The surface that the binder covered in this run was made mostly of loops, with some helical segments and a little strand, and it mixed hydrophobic side chains with charges of both signs. It belonged to a glycosyltransferase from a viral metagenome, of which the sequence used may be just one domain. The binder was an antibody Fv. All structures and binding outcomes here came from computation, and none was measured.

Target: MLITKKFNHGLGILPVSLFVELCSPNLDINKLYKEITDTRCNDIIFFNNISENADCLRWILPRLISDGCFVSLVMKHDILYDLPCNRVICFLNCSSFQSEFKKTKLQLFTENDIVVVYGDFVIDRINKCLNLLKKIELKSKVLFYYKDRNELTALLDNGIDFVFPYEGKLFIT

Starting design: VH: EVQLVESGGGLVQPGGSLRLSCAASGFTISDYYMSWVRQAPGKGLEWVSLIEAFGGDTYYADSVKGRFTISRDNSKNTLYLQMNSLRAEDTAVYYCARDLFMRLPGSLAVWGQGTLVTVSS VL: DIQMTQSPSSLSASVGDRVTITCQASQDDLIYVNWYQQKPGKAPKLLIYDDDKLQTGVPSRFSGSGSGTDFTFTISSLQPEDIATYYCQQAFSLRLTFGQGTKVEIK

Co-folded model of the target and the binder:
């Protein structure tokens, strides 16, 4: 069953959006499309179970984009590049950043895309992440989601001021 | 069926100009990264230019930068290569190519048949 | 730009032989490599993308591998229809470069 909610992302980084959490396989594609279009929301974010629902998404995403919607997909480092969307919101774990970095191909991201770095922030990991991001002249926004005061302090001490508290809705553990 | 058809090649004098066209069918051209690749007679492949999907940012090989302009017309579903200040070394078959994925440039999965450009006095 | 040096420039092999073509990048960057087949008078055809992924409809005798600066393309059992020129190609920062090509012939 489709679960949809509208909310702001807190700090105004994203517009008010319809969040669509994808259920396991066996989605009713026509029902899902109707539920989305009935909200009349133009900004749509799909999250969870993206790869499991890729066939459904290959049908629904082009139709939503053709309707004039701005469509975002929340994914980890294994990006499904054959899915059409206006924005990828890519979650990368700081502790495994170097290995995830190549798989993601961040140098190909545009100004519409968002990179969210999360995980156990310590000074050495933060510096490795920043060095890799600088090497590729990344075009997208980069957000650092911290889970506690220690991580916030580590990020701020390294001059990172685009920091946000972890709120749980978009993270995939 | 996904197809790319190039046209507009021909004989041109050094210093001249030529505009190549690549008509796309079976897909929407603005959804994909698109490239021009050329091959001089008896030589290997050389990437010439790329235009981003969903936008207009363009990239060029150093050998053509400042002389060639890639563009597209979404209403005609057509990619263009404007070639100015042509030189003898620009003589080649010019291919247009579409990327395999909408969001992964550089994996050129769909190719046209090519159009020959000959630059000679 | 990253240069791709392809070896050998040509080779001859018998039907059923394993064929190996190598490609070396001039820099150890975060590149990925694609492999193309071109038959005489035809446009190139993508065989392998993202180092080791087989394009849809391409026979499983074709494979790719490698990392860092060293990349390898293999035909596990050469067939008569595999006579062609093969190209490696890197992609990084939206600037593409091809190797010079390897001509494969049947003895």
């Amino acid at each position: 069953m489709l679960i949809t909610k509208k909310f702001n992302h807190g700090l105004g980084i994203l517009p008010v959006s319809l969040f669509v959490e994808l259920c396991s396989p066996n989605l009713d594609i026509n029902k899902l499309y109707k539920e989305i279009t009935d909200t009349r929301c133009n900004d749509i974010i799909f999250f969870n179970n993206i790869s499991e629902n890729a066939d459904c998404l290959r049908w629904i995403l082009p139709r939503l984009i053709s309707d004039g919607c701005f469509v975002s997909l929340v994914m980890k480092h294994d990006i499904l590049y054959d899915l059409p969307c206006n924005r990828v919101i890519c979650f990368l774990n700081c502790s495994s950043f170097q290995s995830e970095f190549k798989k993601t191909k961040l140098q190909l991201f545009t100004e519409n895309d968002i990179v969210v770095v999360y995980g156990d922030f310590v000074i050495d990991r933060i510096n490795k992440c920043l060095n890799l991001l600088k090497k590729i002249e990344l075009k997208s926004k980069v957000l650092f989601y911290y889970k506690d005061r220690n991580e916030l302090t580590a990020l701020l001490d390294n001059g990172i001021d685009f920091v946000f508290p972890y709120e749980g809705k978009l993270f995939i553990t | 069926e996904v197809q790319l058809v190039e046209s507009g090649g021909g004989l041109v004098q050094p210093g001249g100009s030529l505009r190549l066209s690549c008509a796309a069918s079976g897909f929407t051209i603005s959804d994909y990264y698109m490239s021009w690749v050329r091959q001089a007679p008896g030589k290997g492949l050389e990437w010439v230019s790329l235009i981003e999907a969903f936008g207009g940012d363009t990239y060029y090989a150093d050998s053509v930068k400042g002389r060639f302009t890639i563009s597209r017309d979404n209403s005609k579903n057509t990619l263009y290569l404007q070639m100015n200040s042509l030189r003898a070394e620009d003589t080649a078959v010019y291919y247009c190519a579409r990327d395999l994925f909408m969001r992964l440039p550089g994996s050129l999965a769909v190719w046209g048949q090519g159009t020959l450009v000959t630059v000679s006095s | 730009d990253i240069q791709m040096t392809q070896s050998p420039s040509s080779l001859s092999a018998s039907v059923g032989d394993r064929v190996t073509i190598t490609c070396q990048a001039s820099q150890d960057d975060l590149i990925y490599v694609n492999w193309y087949q071109q038959k005489p008078g035809k446009a190139p055809k993508l065989l392998i993308y993202d180092d080791d992924k087989l394009q849809t409809g391409v026979p499983s005798r074709f494979s790719g591998s490698g990392s860092g600066t060293d990349f390898t393309f293999t035909i596990s059992s050469l067939q008569p229809e595999d006579i062609a020129t093969y190209y490696c190609q890197q992609a990084f920062s939206l600037r593409l470069t091809f190797g010079q090509g390897t001509k494969v012939e049947i003895k």

Heavy- and light-chain residues carry the prefixes H: and L:, and target residues have no prefix. Numbering runs sequentially along each chain, not by an antibody scheme. The starting design could not be placed on the target with confidence, and it served as the first running best.

## Step 1: H:Gly55

The H:Gly55 to Ser variant showed essentially no change in predicted affinity. Serine added a small polar side chain to CDR-H2, but neither version had a reliable pose, so there were no contacts to compare. The glycine stayed.

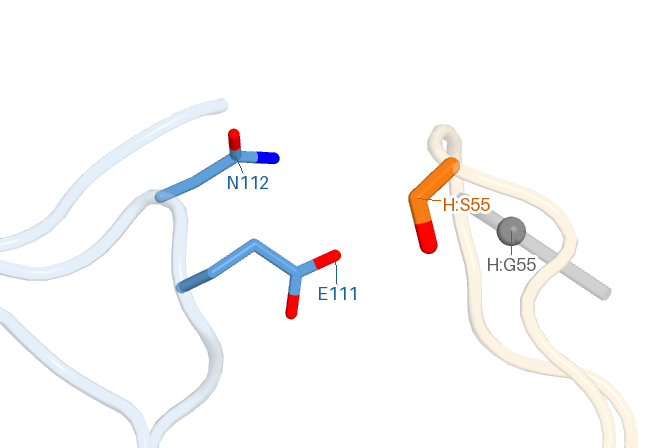
H:Gly55 to Ser near the target's Glu111 and Asn112, with the old residue in gray, the new one in orange and target residues in blue. The close-ups each come from a single predicted structure, whose polar contacts are dashed; the text counts only contacts that most of the models share.

## Step 2: L:Ile31 and L:Leu94

With L:Ile31 to Leu and L:Leu94 to Phe, the binder was predicted to outbind the running best, and both changes were carried forward. A credible pose now emerged. In CDR-L1, L:Leu31 formed a backbone hydrogen bond with Lys102, while in CDR-L3, L:Phe94 lay against Leu108 and Lys139. A phenyl ring can cover both a leucine and the hydrocarbon stem of a lysine, which may have helped, though the two changes were not tested apart.

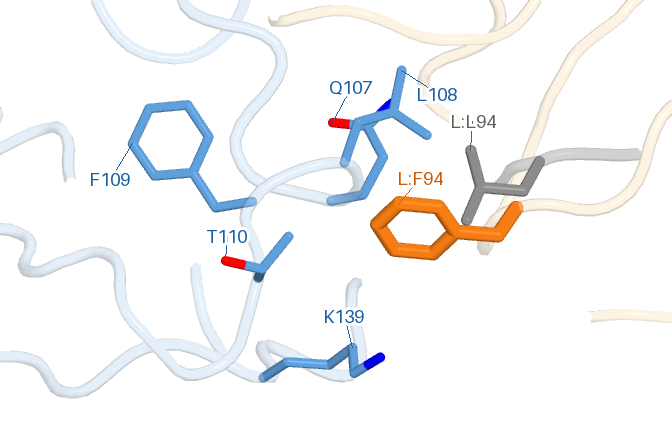
L:Leu94 to Phe, with Leu108, Thr110 and Lys139 among the target residues drawn.

## Step 3: H:Asp57

Changing H:Asp57 to Glu left predicted affinity about where it was. The aspartate in CDR-H2 had only grazed Lys139, and the longer glutamate brought its negative charge close to that of Glu111. Elsewhere, H:Phe54 gained packing against Ile65 and L:Asp51 lost a salt bridge to Lys102. These shifts may have offset one another, and the aspartate was retained.

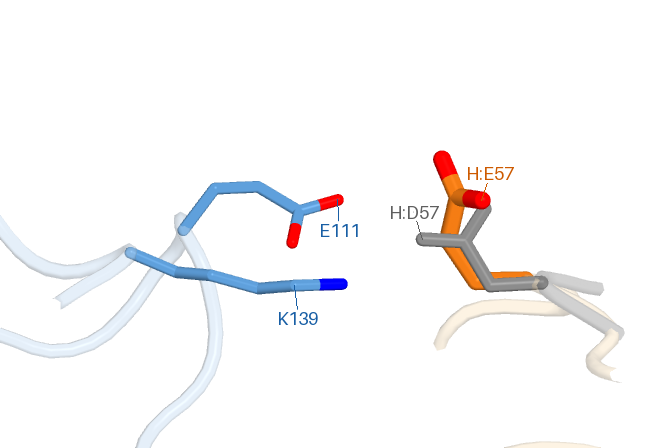
H:Asp57 to Glu beside the target's Glu111 and Lys139.

## Step 4: L:Asp50 and L:Phe92

The variant combining L:Asp50 to Tyr with L:Phe92 to Ile suffered a large loss in predicted affinity and was dropped. L:Asp50, in CDR-L2, had formed a salt bridge with Lys105, and L:Phe92, in CDR-L3, had rested on Gln107. Tyrosine removed the charge and isoleucine removed the flat ring. Either loss could explain why the variant had no dependable pose.

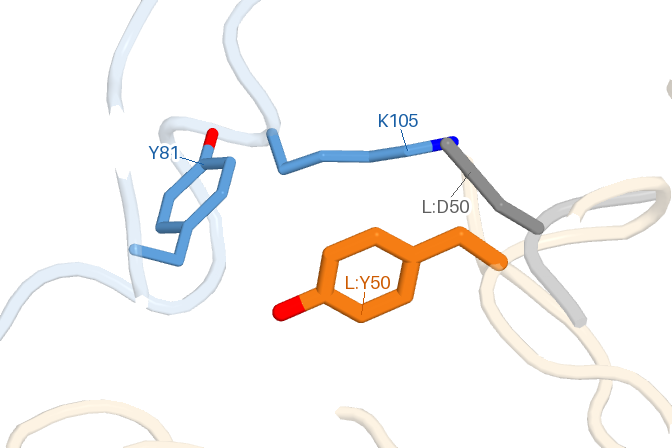
L:Asp50 to Tyr, shown with the target's Tyr81 and Lys105.

## Step 5: H:Leu104 and L:Asp50

Carrying H:Leu104 to Met and L:Asp50 to Asn, the binder was expected to fall far short of the running best. The leucine in CDR-H3 had nestled against Tyr81, Lys105 and Leu108, where a more flexible methionine might fit less snugly. Asparagine kept the size of L:Asp50 but had no charge to offer Lys105. The pose became uncertain, and the pair was discarded without showing which change mattered more.

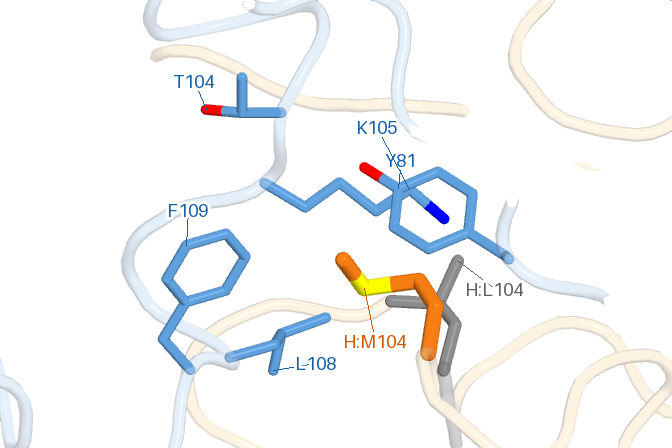
H:Leu104 to Met among target residues including Tyr81, Lys105 and Leu108.

## Step 6: L:Leu30 and L:Ser93

Together, L:Leu30 to Gly and L:Ser93 to Leu sharply reduced predicted affinity. L:Leu30, in CDR-L1, had touched the target's Phe101 and made a backbone hydrogen bond with Gln107. L:Ser93, in CDR-L3, had just brushed Gln107 and Leu108. One position lost its side chain while the other gained bulk, and with no reliable pose to inspect, the loss could not be assigned to either. Neither was kept.

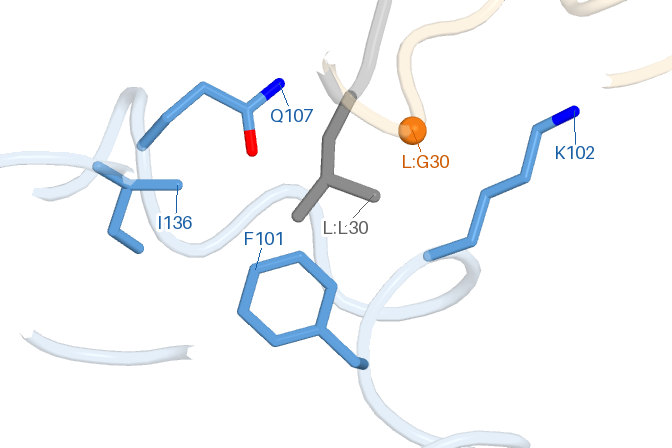
L:Leu30 to Gly, with the target's Phe101, Lys102, Gln107 and Ile136.

## Step 7: H:Ser30

The H:Ser30 to Leu variant showed a loss in predicted affinity and was set aside. This CDR-H1 serine had made no consistent contact with the target, yet the leucine version could not be confidently placed. The contacts did not explain the result.

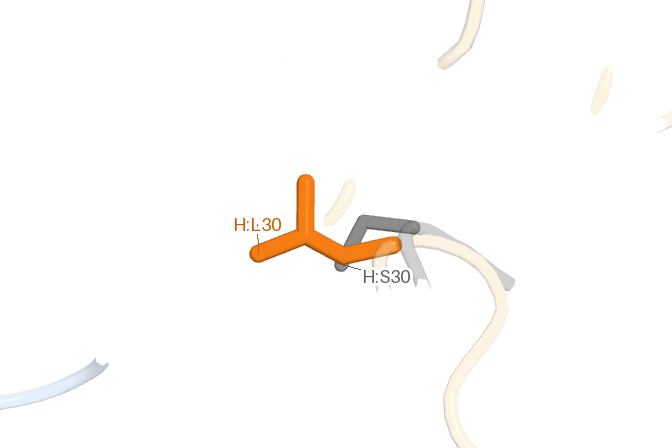
H:Ser30 to Leu, with no target residue near enough to be drawn.

## Step 8: H:Tyr59

With H:Tyr59 to Asp, the binder was predicted to bind far more weakly than the running best. The tyrosine in CDR-H2 had been hydrogen-bonded to Lys139, and the variant lacked a trustworthy pose. An acid might seem a natural partner for lysine, but aspartate is much shorter than tyrosine and perhaps could not reach. It also added negative charge to an already acidic loop. The tyrosine stayed.

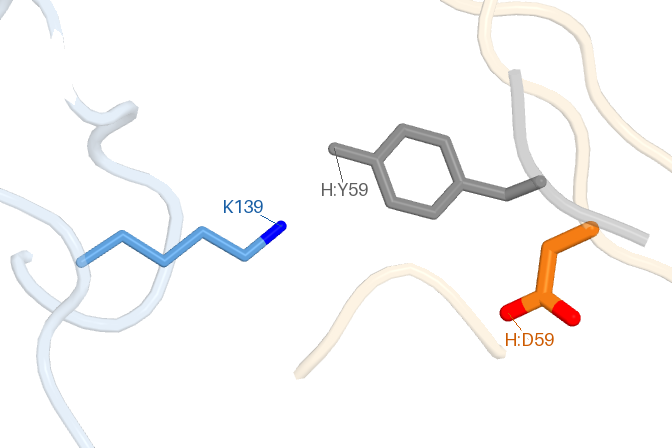
H:Tyr59 to Asp near the target's Lys139.

## Step 9: H:Met102 and L:Phe94

The changes H:Met102 to Ala and L:Phe94 to Thr compromised predicted affinity and were not adopted. H:Met102, in CDR-H3, had made a backbone-to-backbone hydrogen bond with Tyr81 and packed against Pro84, while L:Phe94 had covered Leu108 and Lys139. Alanine could in principle keep the hydrogen bond, but both replacements offered less hydrophobic surface. That plausibly explained the uncertain pose, although their shares were unknown.

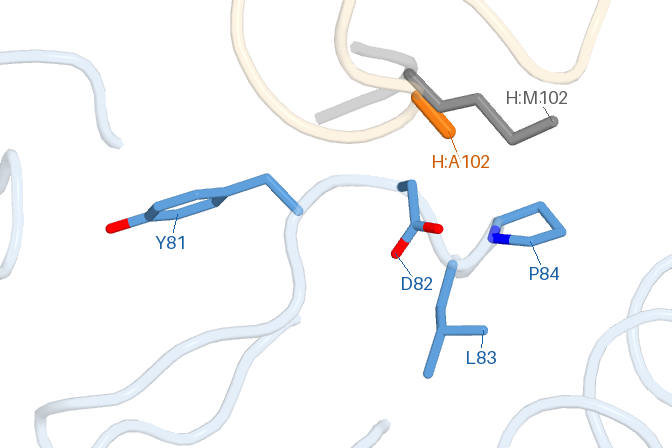
H:Met102 to Ala beside the target loop from Tyr81 to Pro84.

## Step 10: H:Tyr33

The H:Tyr33 to Phe variant gained predicted affinity and became the running best. The tyrosine in CDR-H1 had scarcely met Thr110, whereas phenylalanine packed against it. Removing the hydroxyl probably let the ring settle closer without burying a polar group. The gain came despite lost contacts: H:Leu104 with Leu108, L:Tyr32 with Lys102, and the salt bridge from L:Asp51 to Lys102.

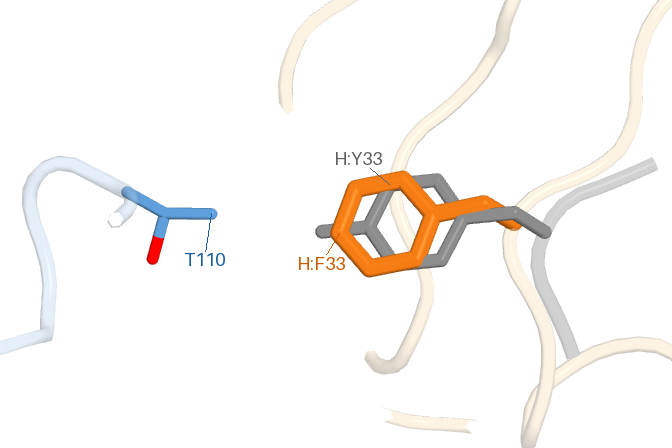
H:Tyr33 to Phe next to the target's Thr110.

## Step 11: H:Phe101

With H:Phe101 to Gln, the binder was expected to track the running best closely. Both side chains packed against Tyr81 from CDR-H3, suggesting that this contact did not require an aromatic ring. H:Leu104 also regained Leu108 and L:Tyr32 regained Lys102, but with no clear benefit. The phenylalanine remained.

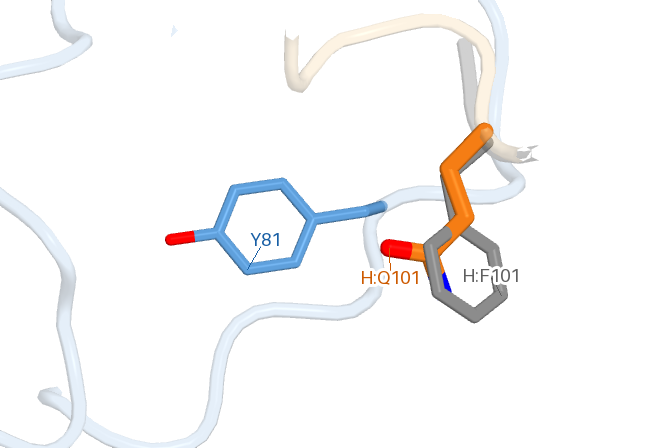
H:Phe101 to Gln beside the target's Tyr81.

## Step 12: H:Arg103 and L:Phe94

Introducing H:Arg103 to Trp and L:Phe94 to Asp severely compromised predicted affinity. The arginine in CDR-H3 had packed against Tyr81 and Cys85 and formed a salt bridge with Asp113, a pairing that bulky, neutral tryptophan could not reproduce. L:Phe94 had by now been touching Leu108, Phe109, Thr110 and Lys139, a patch with much nonpolar surface for a small acid to face. Either change could have cost the pose its reliability, and both were dropped.

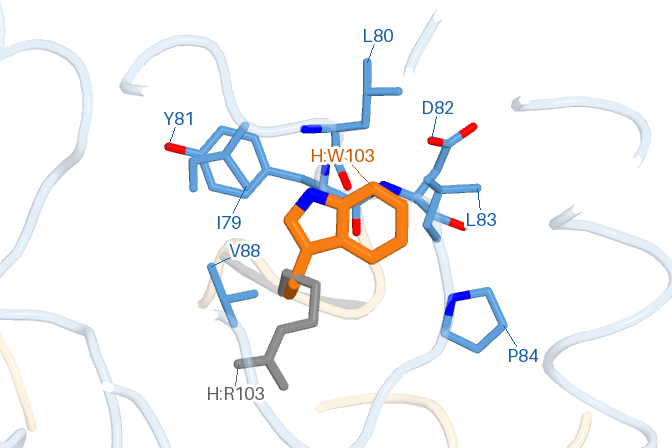
H:Arg103 to Trp, laid onto the earlier design's pose, with target residues including Tyr81, Leu83, Pro84 and Val88.

## Step 13: L:Ser93

The L:Ser93 to Glu variant showed no real change in predicted affinity. Serine had made only glancing contact with Gln107 and Leu108. Glutamate came near the like-charged Glu137, and L:Leu30 lost its packing against the target's Phe101. That neither seemed costly suggested that this edge of the interface had some tolerance. The serine was kept.

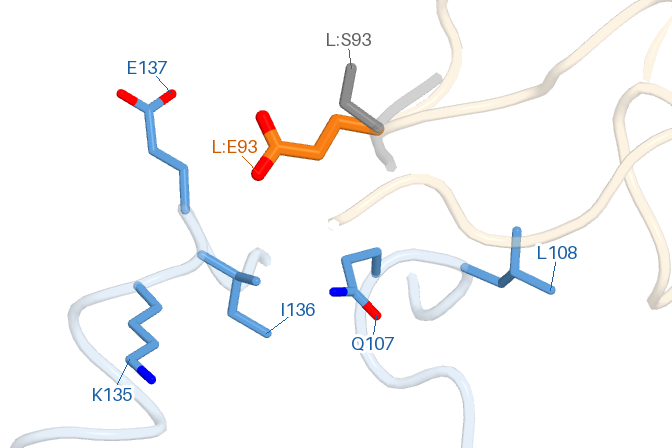
L:Ser93 to Glu, with Gln107, Leu108 and Glu137 among the target residues drawn.

## Step 14: L:Leu31 and L:Ala91

With L:Leu31 to Lys and L:Ala91 to Ser, the binder was predicted to trail the running best by a wide margin, and it was discarded. L:Leu31 had no persistent target contact at this stage, and L:Ala91, in CDR-L3, only skimmed Leu108. Such light contacts did little to explain why the pose became uncertain. Repulsion between the new lysine and nearby Lys102 was one possibility, but it was not isolated.

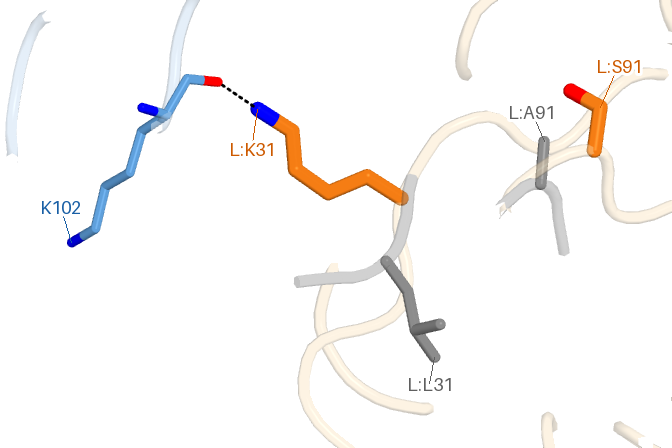
L:Leu31 to Lys and L:Ala91 to Ser, shown with the target's Lys102.

## Step 15: L:Asp50 and L:Phe92

The pair L:Asp50 to Glu and L:Phe92 to Val lowered predicted affinity and was not carried forward. Glutamate still touched Lys105 but no longer made the salt bridge, so keeping the charge did not guarantee keeping the geometry. Valine lost the phenylalanine's contacts with Gln107 and Ile136. Although H:Leu104 regained Leu108, Lys139 lost both a salt bridge with H:Asp57 and its hydrogen bond with H:Tyr59. Any of these losses may have contributed.

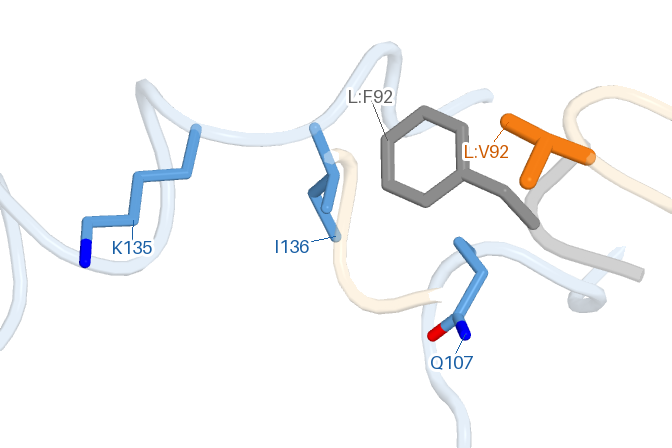
L:Phe92 to Val near the target's Gln107, Lys135 and Ile136.

## Step 16: L:Phe94

The L:Phe94 to Ala variant showed a large loss in predicted affinity and had no reliable pose. A methyl group could hardly replace a ring spanning Leu108, Phe109, Thr110 and Lys139. Because this change came alone, it gave direct evidence that the ring mattered, consistent with the poorer variants containing threonine or aspartate here. The phenylalanine stayed.

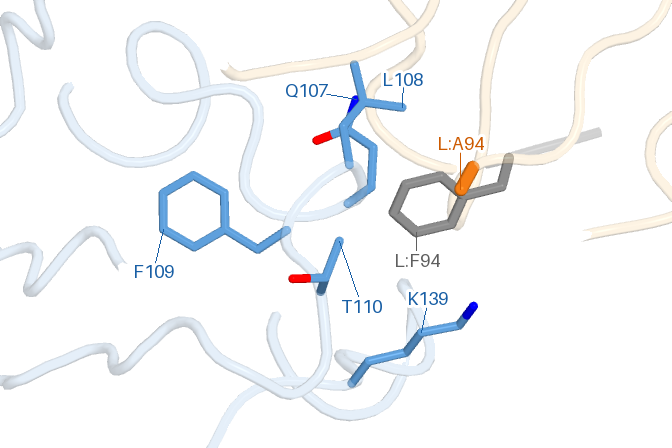
L:Phe94 to Ala, facing the target's Leu108, Phe109, Thr110 and Lys139.

## Step 17: H:Asp31 and L:Leu30

With H:Asp31 to Tyr and L:Leu30 to Gly, the binder was predicted to outbind the running best by a wide margin, and both changes were kept. The aspartate in CDR-H1 had lacked any lasting contact, while tyrosine packed against Pro84, a good partner for an aromatic face. L:Gly30 only brushed Lys102 and Gln107, giving up the leucine's packing on the target's Phe101 and Lys135 and its backbone hydrogen bond with Gln107. H:Met102 gained contacts with Asp82 and Leu83, and H:Leu104 regained Leu108, though H:Arg103 lost Tyr81.

The heavy chain thus appeared to sit more fully on the loop around Pro84, but neither change could take sole credit. The same glycine had been part of the large loss in step 6, so that loss probably reflected L:Ser93 to Leu or the different background.

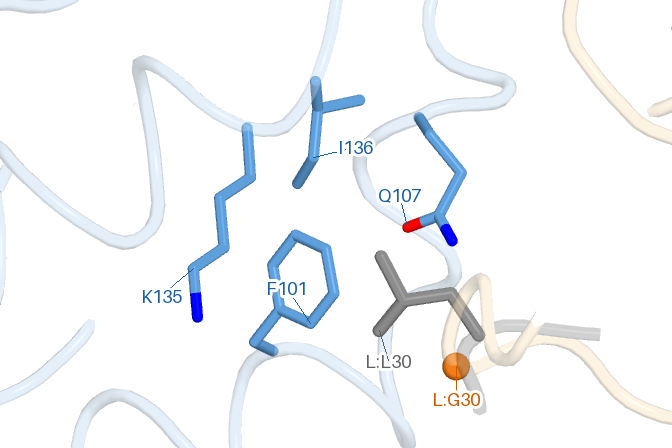
L:Leu30 to Gly, with the target's Phe101, Gln107, Lys135 and Ile136.

## The resulting design

The design from step 17 was the best overall, with a confidently modelled interface and far better predicted binding than the start. It carried H:Asp31 to Tyr, H:Tyr33 to Phe, L:Leu30 to Gly, L:Ile31 to Leu and L:Leu94 to Phe.

Final design: VH: EVQLVESGGGLVQPGGSLRLSCAASGFTISYYFMSWVRQAPGKGLEWVSLIEAFGGDTYYADSVKGRFTISRDNSKNTLYLQMNSLRAEDTAVYYCARDLFMRLPGSLAVWGQGTLVTVSS VL: DIQMTQSPSSLSASVGDRVTITCQASQDDGLYVNWYQQKPGKAPKLLIYDDDKLQTGVPSRFSGSGSGTDFTFTISSLQPEDIATYYCQQAFSFRLTFGQGTKVEIK

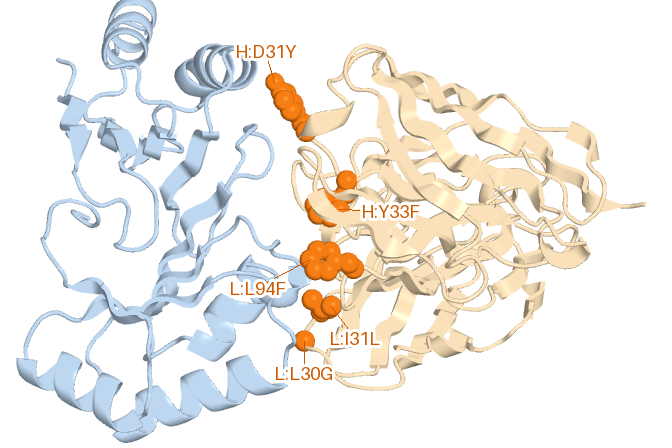
The whole final complex, with the target in pale blue, the binder in pale orange and side chains that differ from the start as orange spheres.

## What the predictions favored

The predictions favored hydrophobic cover over two target patches. On the loop from Tyr81 to Asn86, H:Tyr31, H:Phe54 and H:Met102 gathered around Pro84, and H:Met102 also bonded to the backbone of Tyr81. Around Leu108 and Thr110 lay L:Phe94, H:Phe33, H:Leu104 and H:Pro105. Single changes most clearly supported a large ring at L:94 and phenylalanine over tyrosine at H:33.

The favored design also supplied polar partners: H:Arg103 for Asp113, L:Asp50 for Lys105, L:Asp51 for Lys102, and H:Asp57 and H:Tyr59 for Lys139. Of these, only H:Tyr59 was shown to matter by a single change. Every variant replacing L:Asp50 fared worse, though always with a second change present.

The predictions argued against shrinking L:Phe94, replacing H:Tyr59 with a short acid or putting leucine at H:30. Less certainly, they discouraged trimming L:Phe92 or H:Met102 and removing the charge of L:Asp50 or H:Arg103. Glutamine at H:101 and glutamate at H:57 or L:93 were tolerated, but brought no predicted gain.